# Mutational analysis of a minibinder against a GntR family regulator

The surface covered by the binder lay on a DNA-binding GntR family transcriptional regulator from Actinomycetes, possibly a single domain of it. Short strands and loops presented hydrophobic side chains and accessible backbone, bordered by charged residues. No experiments informed this work: all structures and effects on binding were computational predictions.

Target sequence: MIEWRADLPRWQQVANIVRRRIESGEYPAGRMLTERALAEEFGVAYTTIRKATKWLREQGHIYTRPYLGSFVGPEPTDDDESSPANGSGEA

Starting 92-residue minibinder: SSAAAADDDDEDVDPEAVRKMELTPAEQRESRRDYNASMKEIPKLVPIVAKVQGMSEEEAYKYIFSSMLENFKEGKRAQIRRVLRAQKAAAQ

Here is the predicted structure of the unmutated complex.
Amino acid sequence: MIEWRADLPRWQQVANIVRRRIESGEYPAGRMLTERALAEEFGVAYTTIRKATKWLREQGHIYTRPYLGSFVGPEPTDDDESSPANGSGEA
Amino acid sequence: SSAAAADDDDEDVDPEAVRKMELTPAEQRESRRDYNASMKEIPKLVPIVAKVQGMSEEEAYKYIFSSMLENFKEGKRAQIRRVLRAQKAAAQ
């Protein structure tokens, strides 16, 4: 059971945890993040997960596809034959 | 008690009514277009998911596809629930 802080919305607390996992490499680029798995782990409603993933997408940490769900970014290209980790080239 | 601690989306729509209801032709076309676009993404995603999550490409395909089918069914149910709630509210 997650111990929730009262001073932050639960969706934000979920988003912060997932962001830290992405930043640490626990969730590497290309990892699939399903709403079912996240809702089960955190013990929250699907709408809470959707708010969290919406924020993560807006921040550029994940991308989503209809019916497929969310994946840790960056978004692959149509011709991307290299590893998603190798897609972090010079900007 | 734990239900009181979570965001609980209370569902007041009959599941059988949801199952019976059909989307409009326009909604069906949009849903099919989105489904087909996502189907085209799967071959690109399979080797990535397989590598990252330590599974064979066959296992990754099955994982992605089964998740997609479940999400497709839930997305359709969610849209129908929205329509039924609107009809119920209008009838009151």

The binder initially engaged this surface mainly through two helices. Helix 3 ran across target residues P28, G30 to M32, R65, L68 and F71, while helix 4 met M32, T34, R36, Y67 and L68. Each variant was built from, and compared with, the current lead, meaning the best design up to that point. All mutations were in the binder.

## D34W+Y63E

In the starting design, D34 only grazed target Y67, and Y63 rested on target M32 and T34. Replacing both was predicted to diminish binding, and the variant was dropped. It could not be placed reliably on the target. Either the bulky tryptophan or the exchange of a ring for a carboxylate beside a methionine could have been responsible.

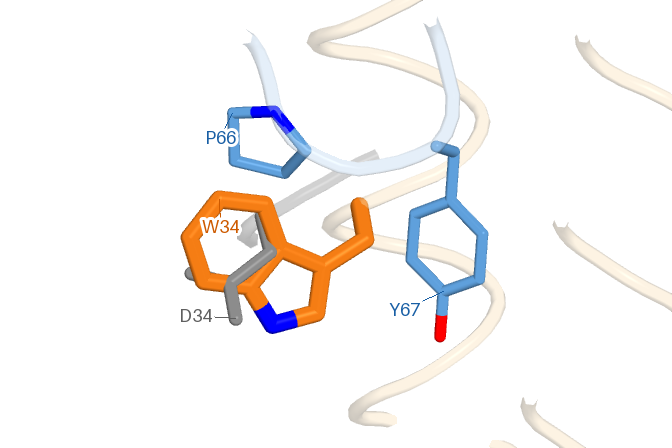
D34W near target P66 and Y67, with the old side chain in gray, the new one in orange and target residues in blue. Dashes in these pictures mark polar contacts in a single prediction; the description keeps to bonds found in a majority of the models.

## S67N

Binder S67 made only marginal contact with target M32, T34, Y67 and L68. Asparagine outperformed it in silico, giving a new lead. N67 packed against target M32 and T34 and hydrogen-bonded to the backbone of target L68, suggesting that the longer amide reached a partner that serine could not. The pose also shifted: binder L45 gained target L68, while the binder lost its K44 salt bridge to target D78 and its I48 contact with target G30.

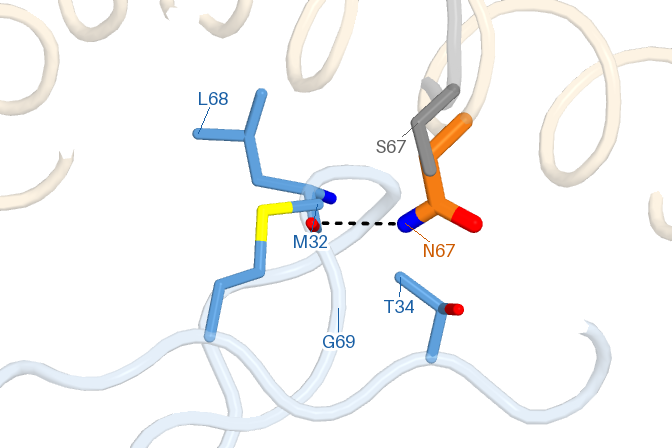
S67N among target M32, T34, L68 and G69.

## Q53M+F72P

Binder Q53 lay against target R31 and hydrogen-bonded to the M32 backbone, and binder F72 packed on target Y67. The double mutant was predicted to bind far more weakly and was discarded. No dependable pose emerged. Proline removed an aromatic contact and may have distorted helix 4, although this variant alone could not exclude an effect of Q53M.

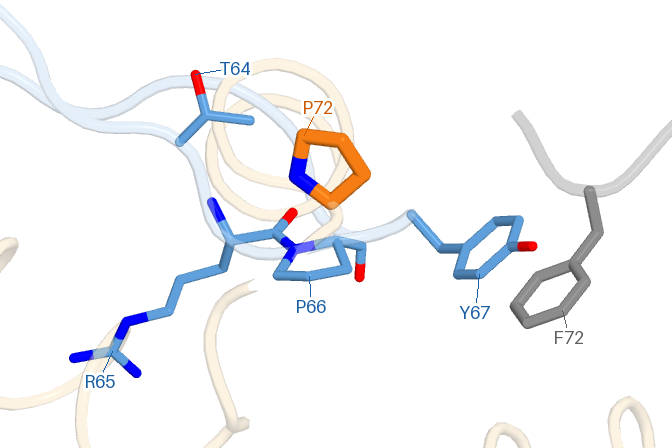
F72P, overlaid on the earlier design's pose, near target R65, P66 and Y67.

## E70H+G75V

Binder E70 formed a salt bridge with target R36, whereas G75 had no persistent partner. Together, the mutations were predicted to boost binding, and both were carried forward. H70 hydrogen-bonded to target E35 and packed against E35, R36 and Y46, while V75 reached target Y67. Binder E74 also gained a salt bridge to target R50, as binder E41 lost its own to target R65. Broader packing probably outweighed the lost ion pairs, and valine may have steadied the helix relative to glycine, but the two contributions were not separated.

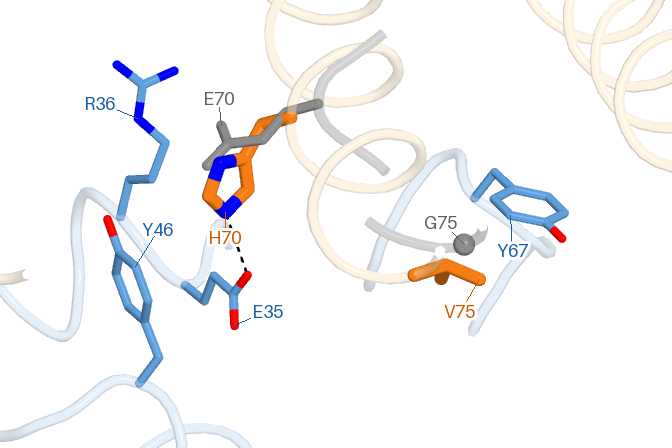
E70H and G75V with target E35, R36, Y46 and Y67.

## L45M+N67F

In the current lead, L45 touched target L68 and F71, and N67 joined packing on target M32 and T34 with its bond to the L68 backbone. This variant underperformed severely in silico and was not kept. Its position on the target was uncertain. Phenylalanine could not supply the amide's hydrogen bond and may have been too large for the site, though methionine may also have contributed.

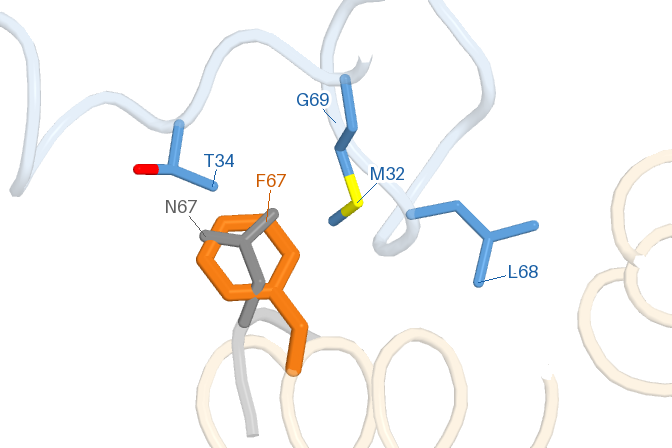
N67F beside target M32, T34, L68 and G69.

## H70F+E74Q

These mutations replaced binder H70, which contacted target E35, R36 and Y46, and binder E74, the partner of target R50. Predicted binding was essentially unchanged, so the lead stood. F70 retained packing on target R36 and Y46 without the E35 hydrogen bond, and Q74 only brushed target R50. Ring packing at position 70 therefore seemed to matter more than either polar interaction.

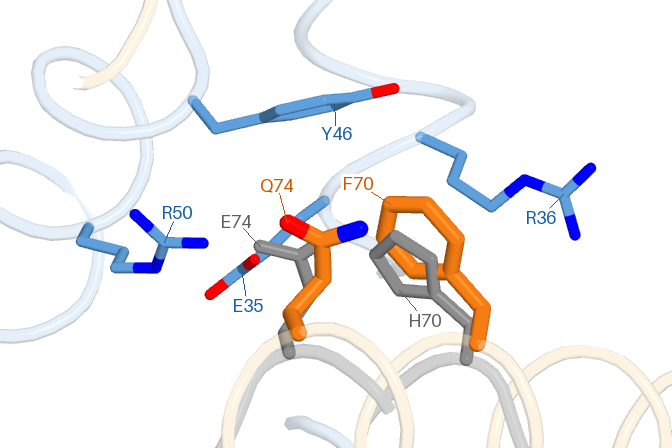
H70F and E74Q with target E35, R36, Y46 and R50.

## Y63K+M68F

Binder Y63 covered target M32 and T34, and binder M68 lay against target Y67 and L68. A large loss of binding was predicted for this pair, which was rejected. K63 scarcely reached target M32, whereas F68 kept both of methionine's partners. Binder H70 lost target E35 and R36, a loss not offset by a new hydrogen bond from binder S38 to target P66 or a restored salt bridge from binder E41 to target R65. Poorer cover of target M32, or a bulky ring repositioning helix 4, could explain the result.

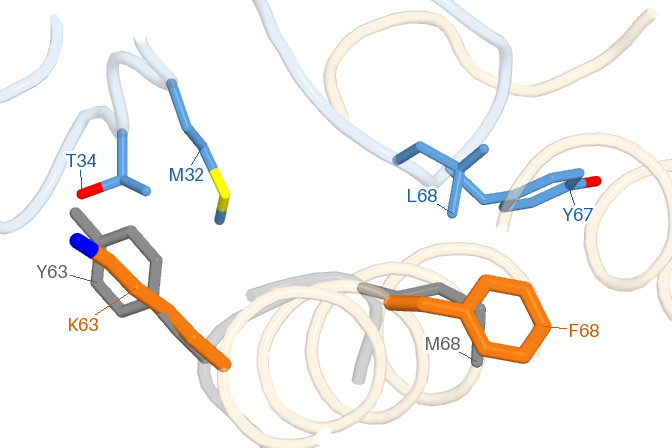
Y63K and M68F with target M32, T34, Y67 and L68.

## Q53M

Here the glutamine that contacted target R31 and the M32 backbone was replaced on its own. The variant performed on a par with the current lead in silico and was not adopted. M53 packed on target R31 and M32, apparently making up for the lost hydrogen bond. This pointed to proline as the main problem in Q53M+F72P, albeit in an earlier lead.

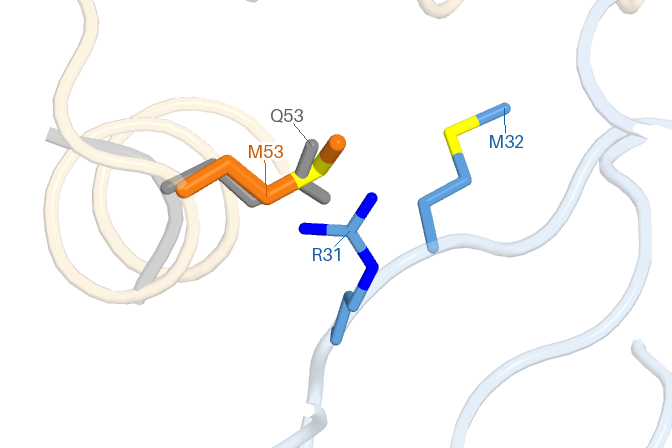
Q53M next to target R31 and M32.

## V49Y+S66Y

Both original residues touched the target only lightly, V49 at G30, M32 and F71, and S66 at R36. The two tyrosines were predicted to diminish binding sharply and were abandoned. Y49 packed on target M32, but Y66 found no stable partner. Binder Q53 lost its hydrogen bond to target M32 and binder N67 its packing there, suggesting that the added bulk displaced existing contacts.

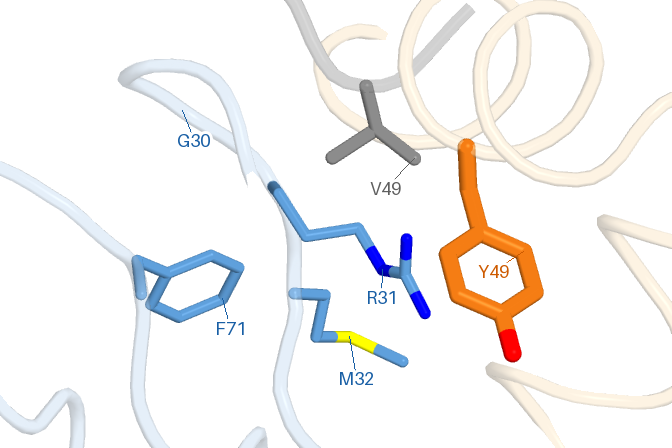
V49Y with target G30, R31, M32 and F71.

## L45P+Y63H

Binder L45 packed on target L68 and F71, and binder Y63 on target M32 and T34. The variant was predicted to bind more tightly and became the current lead. P45 kept both of leucine's partners, while H63 kept only M32. Binder V49 gained target F71 and binder I64 gained target L68, although binder S38 lost L68 and binder E74 came near the like-charged target E35. Smaller side chains may have let the helices settle closer, despite proline's usual cost within a helix, but neither mutation was tested alone.

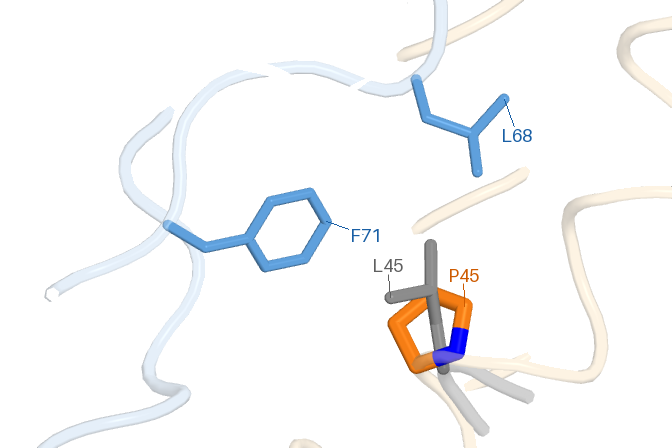
L45P against target L68 and F71.

## E74Q+K88A

Binder E74 now packed on target Y46 and paired with R50, close to the acidic E35; binder K88 had no lasting target contact. Mutating both had no appreciable effect on predicted binding, and the lead was retained. Q74 hydrogen-bonded to target R50, while A88 remained unengaged. Relief of repulsion from target E35 may have balanced the lost salt bridge.

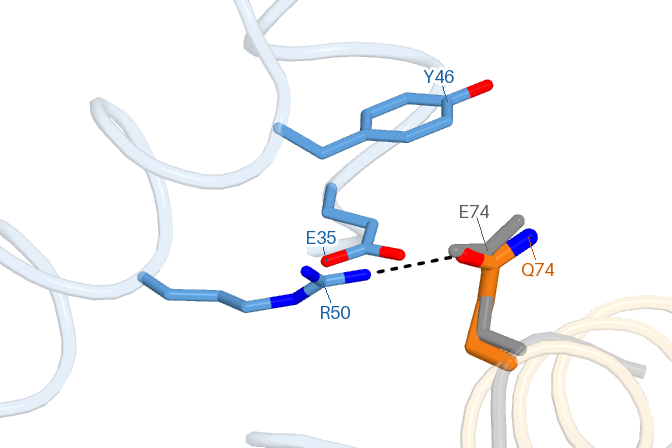
E74Q among target E35, Y46 and R50.

## H63Y+F72L

In the current lead, H63 contacted target M32 and F72 contacted target Y67. Restoring tyrosine while introducing leucine underperformed in silico, so neither was kept. Y63 regained target T34 and L72 still touched target Y67, so the contacts offered no clear explanation. Leucine may have packed less well than an aromatic ring, or histidine may have suited this pose better.

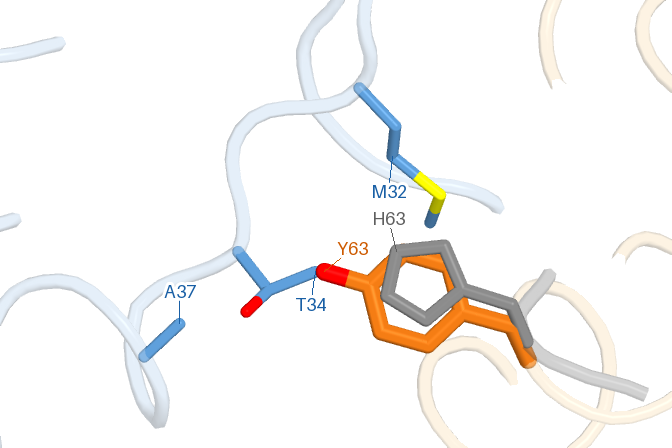
H63Y near target M32, T34 and A37.

## I42R+N71L

Binder I42 packed on target L68, while binder N71 both lay against target Y67 and hydrogen-bonded to its backbone. Much weaker binding was predicted, and the variant was set aside. It yielded no trustworthy pose. Arginine introduced a charge at a hydrophobic contact and leucine removed a hydrogen-bonding amide; either could have been damaging.

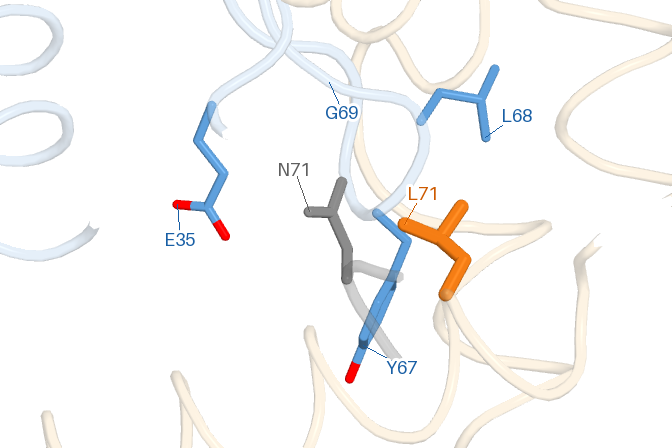
N71L, overlaid on the earlier design's pose, with target E35, Y67, L68 and G69.

## E74Q

The glutamate lying near target E35, Y46 and R50 was next mutated alone. The variant matched the current lead in silico without replacing it. Q74 preserved packing on target Y46 and hydrogen-bonded to R50, indicating that a neutral side chain of similar length could substitute for the charged one.

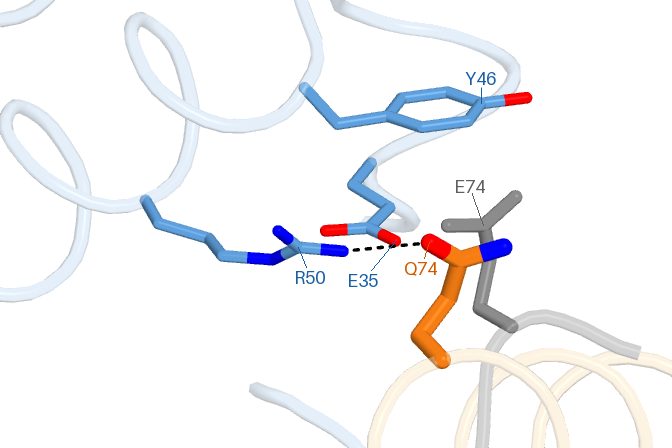
E74Q alone, with target E35, Y46 and R50.

## V52P

Binder V52 in helix 3 rested on target P28 and R31. Proline was predicted to diminish binding greatly and was rejected. The binder's placement became unreliable, plausibly because proline disrupted the helix beside these contacts. Its acceptance at position 45 evidently did not extend along the helix.

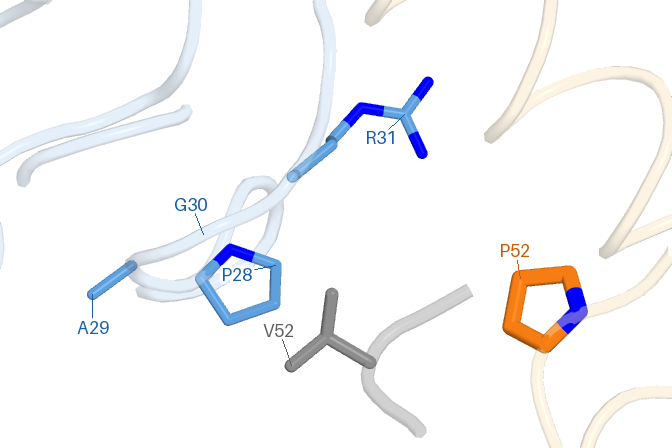
V52P, overlaid on the earlier design's pose, beside target P28, A29, G30 and R31.

## M68F+H70E

Binder M68 packed on target Y67 and L68, and binder H70 engaged target E35, R36 and Y46. This combination underperformed by a wide margin in silico and was discarded. No well-defined complex was obtained. Returning to glutamate removed the ring and put a negative charge near target E35. M68F had also appeared in another strongly disfavored pair, which raised suspicion without isolating its effect.

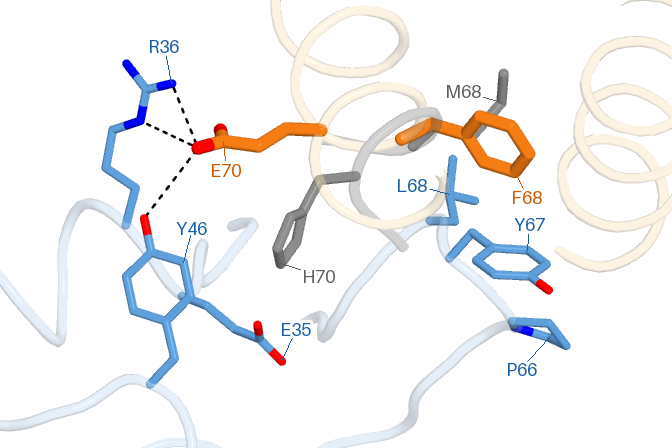
M68F and H70E with target E35, R36, Y46, Y67 and L68.

## I42L+E74D

These conservative mutations altered binder I42, on target L68, and binder E74, on target Y46 and R50. The variant was predicted to bind much more weakly, leaving the lead unchanged. L42 still touched target L68, but D74 had no stable contact. The pose shifted, with binder E41 and P45 losing target L68 and binder H70 losing its hydrogen bond to target E35. Because glutamine had been tolerated at position 74, aspartate's shorter reach was a plausible cause, as was leucine's different branching.

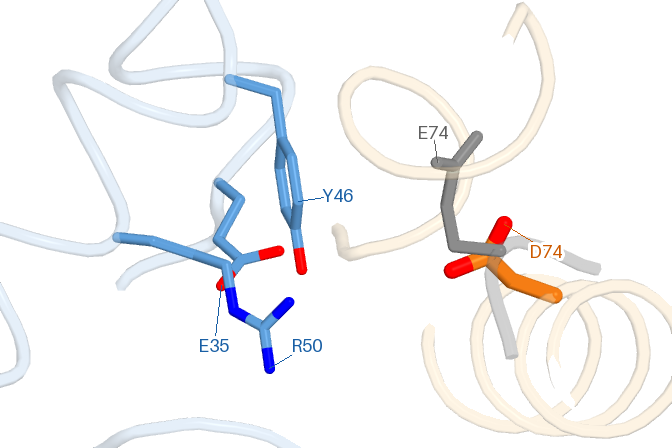
E74D near target E35, Y46 and R50.

## The resulting design

The best design overall combined L45P, Y63H, S67N, E70H and G75V. It was predicted to bind far more tightly than the starting design, with a confidently modelled interface. In this complex, binder D34 also hydrogen-bonded to target Y67, and binder S66 to target R36.

Final sequence: SSAAAADDDDEDVDPEAVRKMELTPAEQRESRRDYNASMKEIPKPVPIVAKVQGMSEEEAYKHIFSNMLHNFKEVKRAQIRRVLRAQKAAAQ

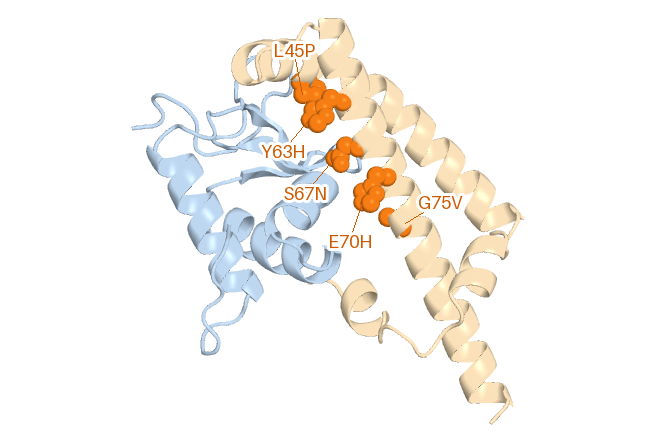
The whole final complex, with the target in pale blue, the binder in pale orange and side chains differing from the start as orange spheres.

## What the target required of a binder

The predictions favored hydrophobic cover of target M32, Y67, L68 and F71, combined with hydrogen bonds to the target backbone. On binder helix 3, I42, P45, V49 and V52 supplied compact nonpolar packing, and position 53 accepted glutamine or methionine. On helix 4, H63 and I64 covered target M32, while M68, F72 and V75 surrounded target Y67. Binder asparagines 67 and 71 bonded to the backbone of target L68 and Y67, respectively, and S67N was the only gain isolated to one mutation. Near target E35, R36, Y46 and R50, the predictions favored a ring at binder position 70 and the reach of glutamate or glutamine at 74, with no need for a salt bridge.

The clearest binder mutation to avoid was proline at 52, followed by proline at 72. The predictions also disfavored variants with large aromatics at 34, 49, 66, 67 or 68, charged residues at 42 or 63, leucine at 71, or aspartate at 74, although each of these was seen only alongside a second mutation.